# Side-chain swaps in a minibinder against ATPase P

The target is ATPase P from Candidatus Cloacimonadota.

Target sequence: MIEIDIPGVTNLNIKNVVFDVNGTLAVDGKIDSTTKKKLQDISHKVNVYILTADTYGTIFHEMKDTGINITKITPLDEAKQKEKFVKKLGEKKTIAVGNGANDALMLKTSALGICVIDREGAFVQSIQNADIVIFGKENVFELLENPKRIVATMRR

Starting binder: GIRIRRDPDGRVIATASYDDADGNRKGIYFSVDTRDDDDAAARSLARFLALVALVLYLERQRRQQQ

In silico complex, binder last:
């Protein structure tokens, strides 16, 4: 569990982190070894979920034996599927991380929505729906590993 | 508000925060290791400020649509 007490704002007890893969974690359909290790490190504190359309099982194969949960998203209404998944986990104890149009709903509904702007950019509505906007996916892990930086960023 | 600092390990950490039109607290976070590259530090700060400007512009647009 990650505890985040933000004075003047909210108090969060996070049990789950949900990541969109494409545009957020993956570059050209691949998750690099540094990112894989960071996800594994965080998975010792919280349940980590990766949402992917992964038609050929590439992400599933890469993440096998890591303790990371892979959830397949089908082509119809992906934004609603992601939102429902976050709600199923308990939105008040879930951080959602994404960048694209189909992440906008899950970023809004999560306890802390993180929009990542990296090489593929980010969708305007996802920037607007997120609680924190970050440049570079490495900084997601910086915040999750150092939650007092979330406090320092957002506190009143 | 905008805050910029250097951590003891040599990272530059830049943050911004504001309240949106609905009263929700929003943040912008940027950090980069600049120990050996002053030009990288300057480029990173410029990227952060551009991101802040973009985010605030989008919030202003959202307010005008309400």

All structures and binding outcomes here are computed predictions, and none has been measured.

## The binder's sheet and helix

The first step is D19E, in the binder's second strand, where Asp19 forms a salt bridge with target Arg156. With this swap, the binder is predicted to bind more tightly, and it becomes the baseline. Glu19 keeps the bridge, and its extra methylene may ease the reach. Binder Leu51 also gains contact with target Ile117.

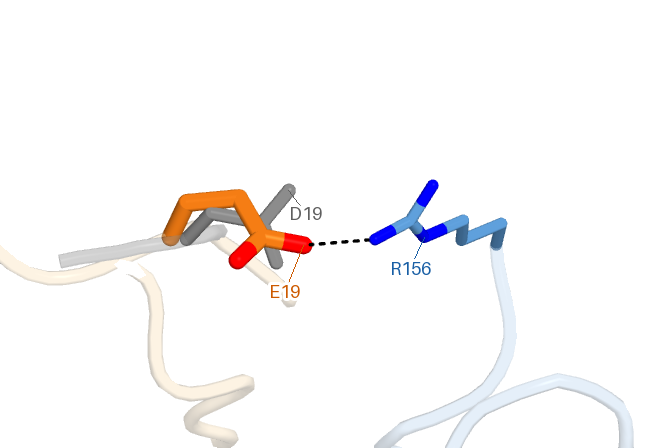
D19E beside target Arg156, with the old side chain gray, the new one orange and the target blue. Each close-up shows one of several predicted models, with close polar atoms joined by dashes; some don't hold up in repeat predictions, and the text doesn't count them.

Next comes D7M+K26R. Binder Asp7, in the first strand, pairs with target Arg149. Lys26, in the third, hydrogen-bonds to the backbone of target Gln128 and Ala130. Predicted binding is diminished, and the baseline stays. Met7 makes no stable contact and Arg26 misses Gln128, so either loss could be responsible.

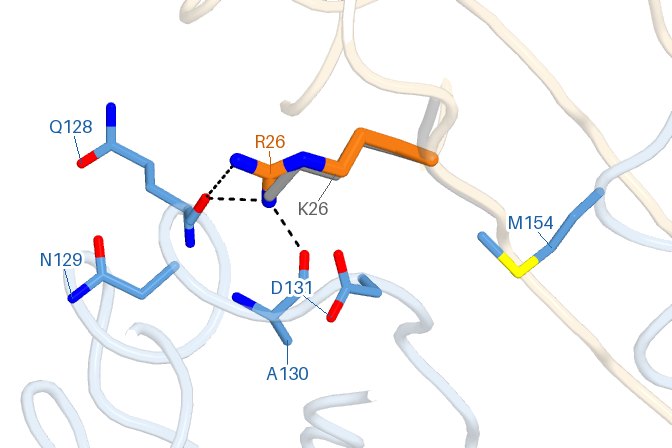
K26R with target Gln128, Asn129, Ala130, Asp131 and Met154.

T15V alters a second-strand threonine resting against target Thr153. The variant performs worse than the baseline in prediction and is dropped. The similarly shaped Val15 keeps that contact, and binder Ser17 gains a hydrogen bond to the Thr153 backbone, so the contacts do not explain the decline.

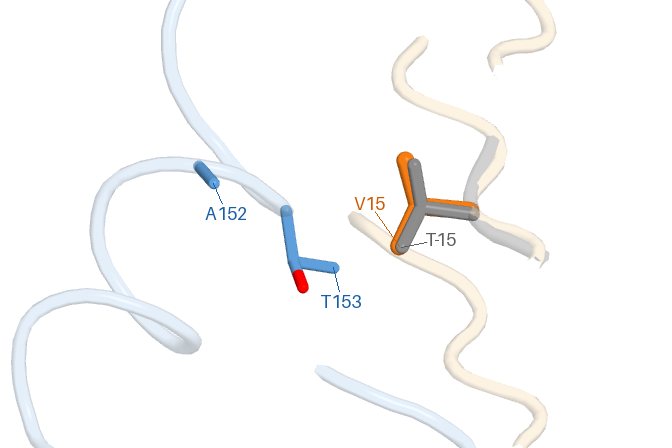
T15V with target Ala152 and Thr153.

In F30M+L58A, binder Phe30 of the third strand lies against target Phe135, while Leu58 of the helix grazes target Val124 and Gln128. Once both swaps are made, the binder is expected to bind more tightly, and this becomes the baseline. Met30 still meets Phe135, now joined by binder Ile28 and Phe48, while Ala58 only brushes Gln128. Flexible methionine may let its neighbours close around the ring, but neither swap is tested alone.

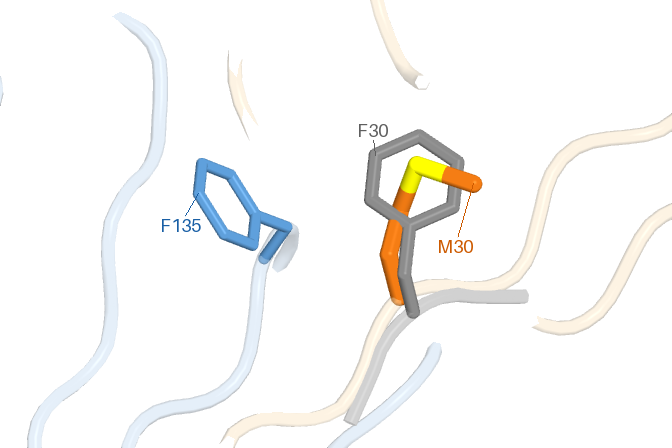
F30M against target Phe135.

## The paired strand and its neighbours

R25P+Y29R changes the binder's third strand. Arg25 touches target Val9 and Arg156 and hydrogen-bonds to the backbone of Met154 and Arg155. Tyr29 pairs through its backbone with target Val133 and Phe135, laying its ring against Ile134, Asn139 and Leu143. Relative to the baseline, the modelled interaction is much weaker, and the pair is discarded. Proline cannot donate Arg25's hydrogen bonds, and Arg29 brings positive charge near target Arg149. Both may contribute.

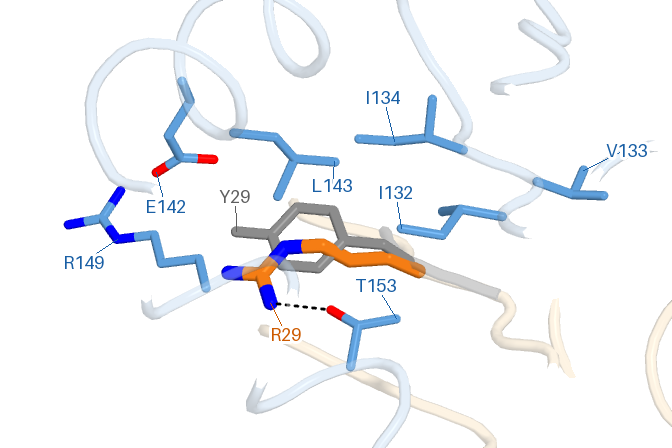
Y29R with target Ile132, Val133, Ile134, Glu142, Leu143, Arg149 and Thr153.

T15V returns on the current baseline, where binder Thr15 still touches target Thr153. The binder is predicted to bind far worse, so threonine stays. Val15 again holds the contact, but binder Ser17 leaves target Met154 and Ile28 leaves Phe135. Threonine's hydroxyl may help position the sheet, although it shows no hydrogen bond to the target.

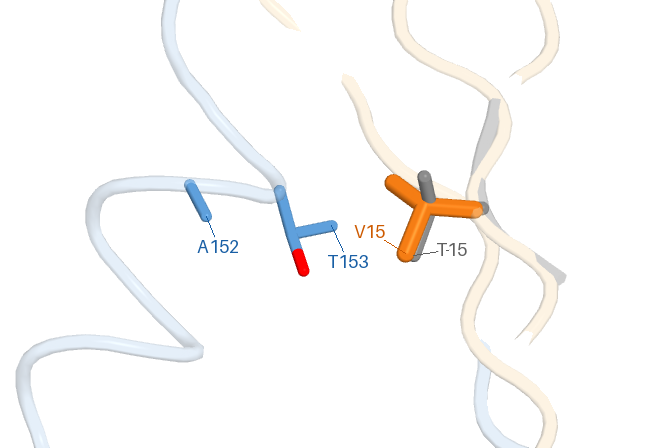
T15V beside target Ala152 and Thr153.

Y29R alone replaces the binder's ring beside target Ile134, Asn139 and Leu143. With it, the binder appears in the model to bind less tightly, and the swap is not kept. Arg29 preserves the backbone pairing and hydrogen-bonds to target Thr153, but loses Ile134 and Asn139 and sits near Arg149, which probably repels it. The decline is smaller than with R25P+Y29R, suggesting that proline carries its own cost.

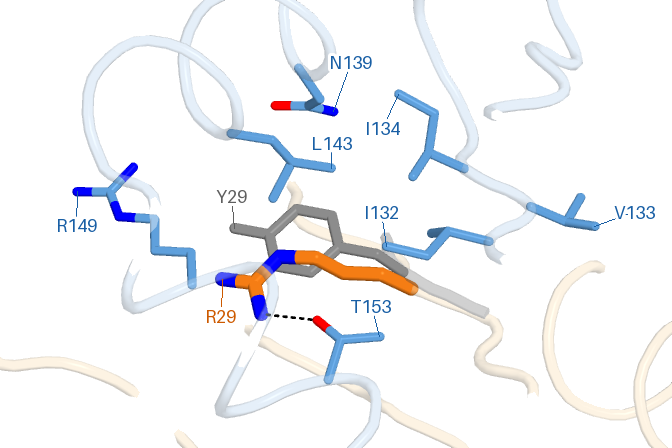
Y29R with target Ile132, Val133, Ile134, Asn139, Leu143, Arg149 and Thr153.

The next step is S17D+Y29F. Binder Ser17, in the second strand, touches target Met154, and Tyr29 occupies the site by Leu143. Computed binding is greatly diminished, and neither swap is retained. Phe29 keeps tyrosine's contacts and adds target Arg149. Asp17 shifts to target Arg155, whose backbone loses its hydrogen bond from binder Arg25. The new charge may disturb this edge, but the missing hydroxyl could also matter.

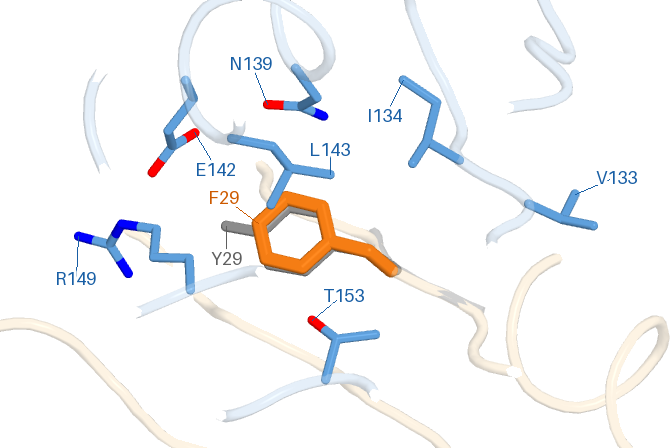
Y29F with target Val133, Ile134, Asn139, Glu142, Leu143, Arg149 and Thr153.

## The helix face and the sheet

K26R+L51N alters binder Lys26, which bonds to the target's Gln128 and Ala130 backbone, and helix residue Leu51, which rests against target Ile127, Val133 and Phe135. The variant performs far worse in prediction, leaving the baseline in place. Arg26 again misses Gln128, and Asn51 retains only Phe135. A polar amide probably suits this hydrophobic patch poorly, though its effect is not isolated.

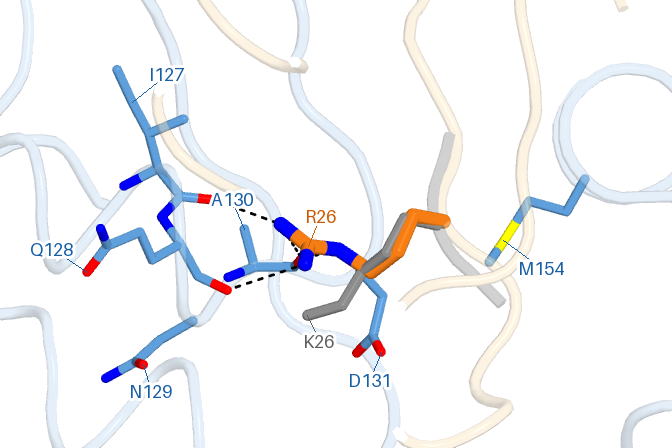
K26R with target Ile127, Gln128, Asn129, Ala130, Asp131 and Met154.

In I28L+A58R, the binder's third-strand Ile28 touches target Phe135, and Ala58 brushes Gln128. With both installed, the binder is expected to bind much more loosely, and they are set aside. Leu28 trades Phe135 for target Val133, while Arg58 only skims Val124 and Gln128. Losing a beta-branched residue, well suited to a strand, may hurt, as may the added bulk at position 58.

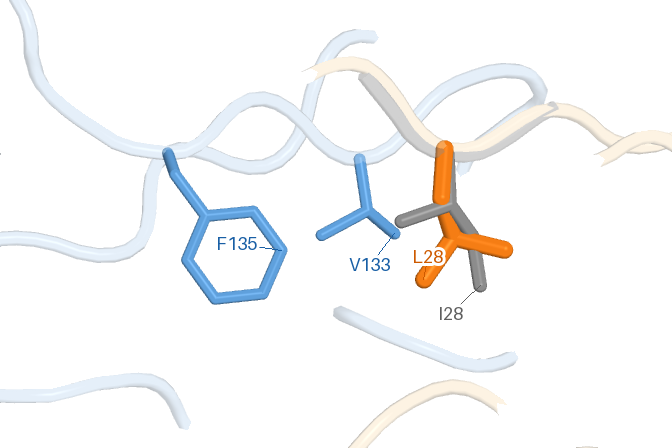
I28L with target Val133 and Phe135.

Y29M again replaces the binder's ring against target Ile134, Asn139 and Leu143. The predicted interaction is weaker than the baseline's, so tyrosine remains. Met29 keeps the backbone pairing and reaches target Ile132 and Thr153, but loses Asn139, and binder Ile28 leaves Phe135. Hydrophobicity alone seems insufficient here.

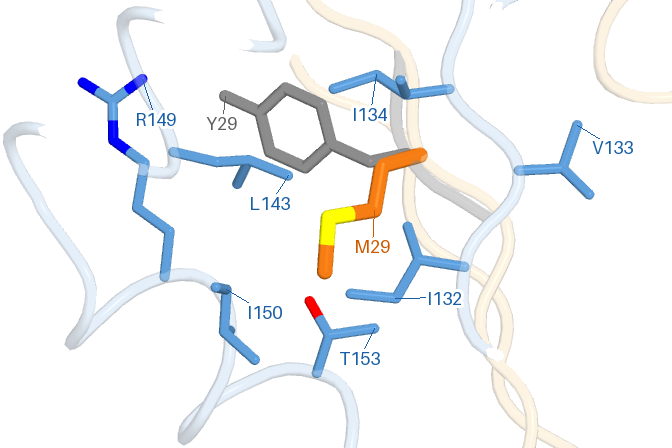
Y29M with target Ile132, Val133, Ile134, Leu143, Arg149, Ile150 and Thr153.

F48L+L51M changes the binder's helix, where both original residues touch target Phe135 and Leu51 also meets Ile127 and Val133. The binder is modelled to bind far worse, and the baseline holds. Leu48 has no lasting contact, Met51 exchanges Ile127 for Ile134, and binder Ile28 loses Phe135. The hydrophobic cluster probably depends on shape, which both swaps alter.

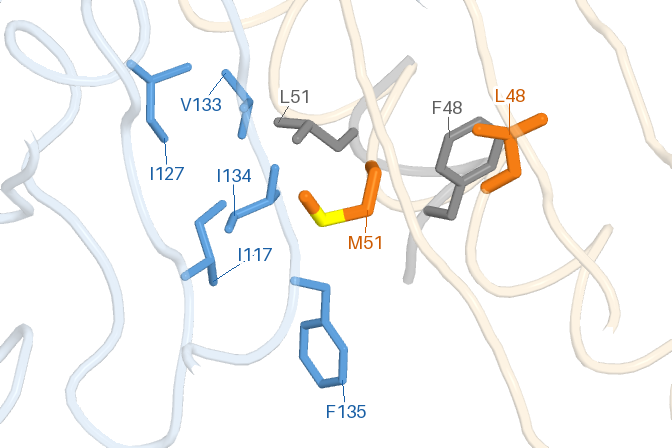
F48L+L51M with target Ile117, Ile127, Val133, Ile134 and Phe135.

D7V+L51M involves binder Asp7, which has no stable target contact in this baseline, and Leu51 on the Ile127, Val133 and Phe135 patch. With these swaps, predicted binding is much less tight, and both are dropped. The model cannot place the binder reliably, so contacts offer no explanation. L51M is shared with the preceding step, which casts suspicion on it without isolating it.

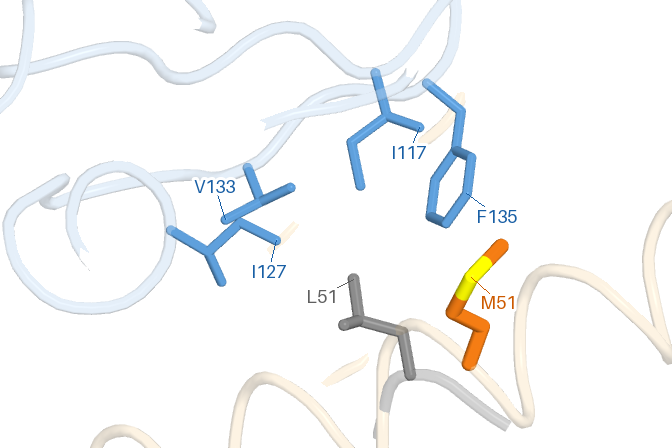
L51M, with the variant overlaid on the baseline's pose, beside target Ile117, Ile127, Val133 and Phe135.

## The second and third strands

In A16L+K26N, binder Ala16 grazes target Thr153, and Lys26 bonds to the Gln128 and Ala130 backbone while touching Asp131. Computed binding is sharply diminished, and the baseline stands. The binder's placement is again uncertain. Asparagine may be too short to replace lysine, or leucine may crowd the sheet.

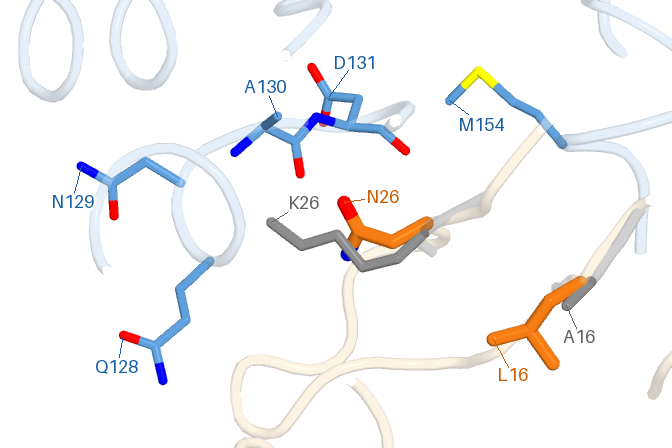
A16L+K26N with target Gln128, Asn129, Ala130, Asp131 and Met154.

N24R replaces a third-strand binder residue with no persistent target contact. The variant is predicted to perform about on par with the baseline and is not carried forward. Arg24 only grazes target Lys108, consistent with a peripheral position that contributes little.

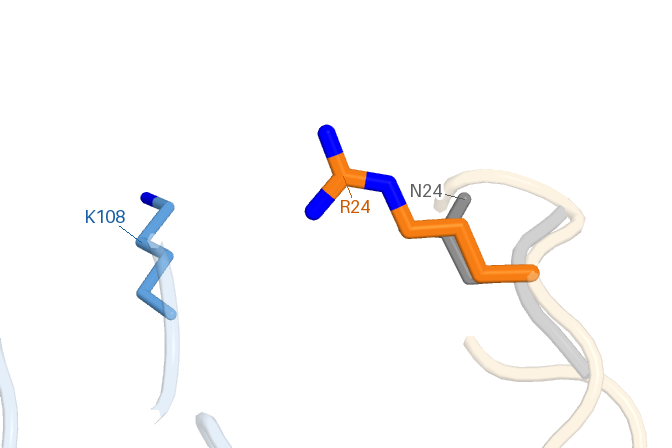
N24R near target Lys108.

R5A+Y29Q changes the binder's first-strand Arg5, close to the like-charged target Arg149, and Tyr29, against Ile134, Asn139 and Leu143. Once these are in place, the binder is expected to bind much more loosely, and neither is kept. Ala5 makes no stable contact. Gln29 keeps the backbone pairing and hydrogen-bonds to target Thr153 but gives up all the ring's packing, a loss that may outweigh any relief of charge repulsion.

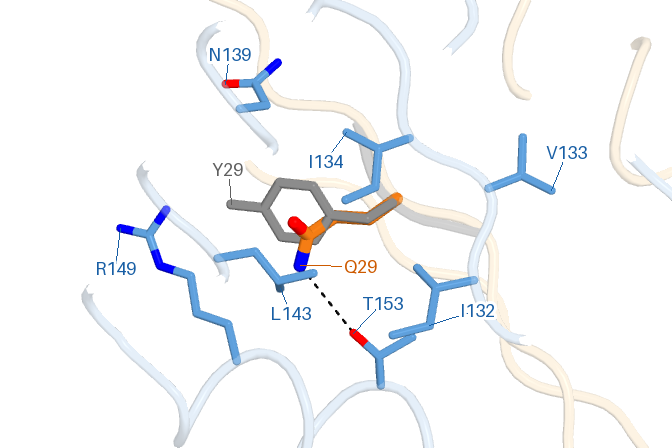
Y29Q with target Ile132, Val133, Ile134, Asn139, Leu143, Arg149 and Thr153.

## The whole interface

The best design carries D19E+F30M+L58A. It is predicted to bind far better than the starting binder, with a confidently modelled interface.

Final binder: GIRIRRDPDGRVIATASYEDADGNRKGIYMSVDTRDDDDAAARSLARFLALVALVLYAERQRRQQQ

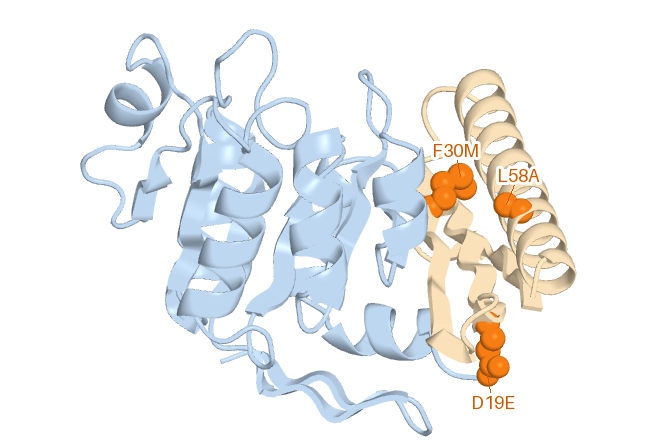
The final complex, with the target pale blue, the binder pale orange and side chains that differ from the start as orange spheres.

The predictions favor a binder strand that pairs, through Gly27 and Tyr29, with the target backbone at Asp131, Val133 and Phe135. Tyrosine is preferred at position 29, against target Ile134, Asn139 and Leu143. Arginine and methionine each fare worse there, and phenylalanine and glutamine do so in combination with other swaps.

Binder Ile28, Met30, Arg47, Phe48 and Leu51 surround target Phe135, with Leu51 also covering Ile127 and Val133. This patch appears to need closely fitting, mostly nonpolar side chains. At the edges, the favored binder residues are glutamate at 19 for target Arg156, long hydrogen-bond donors at 25 and 26 (arginine and lysine, respectively) for the target backbone, and threonine rather than valine at 15. Alanine suffices at 58, and position 24 tolerates arginine.

The predictions argue against placing a positive charge at position 29 near target Arg149 or proline at 25. More tentatively, since those swaps come in pairs, they also disfavor replacing Lys26 or Leu51 or loosening the cluster around target Phe135.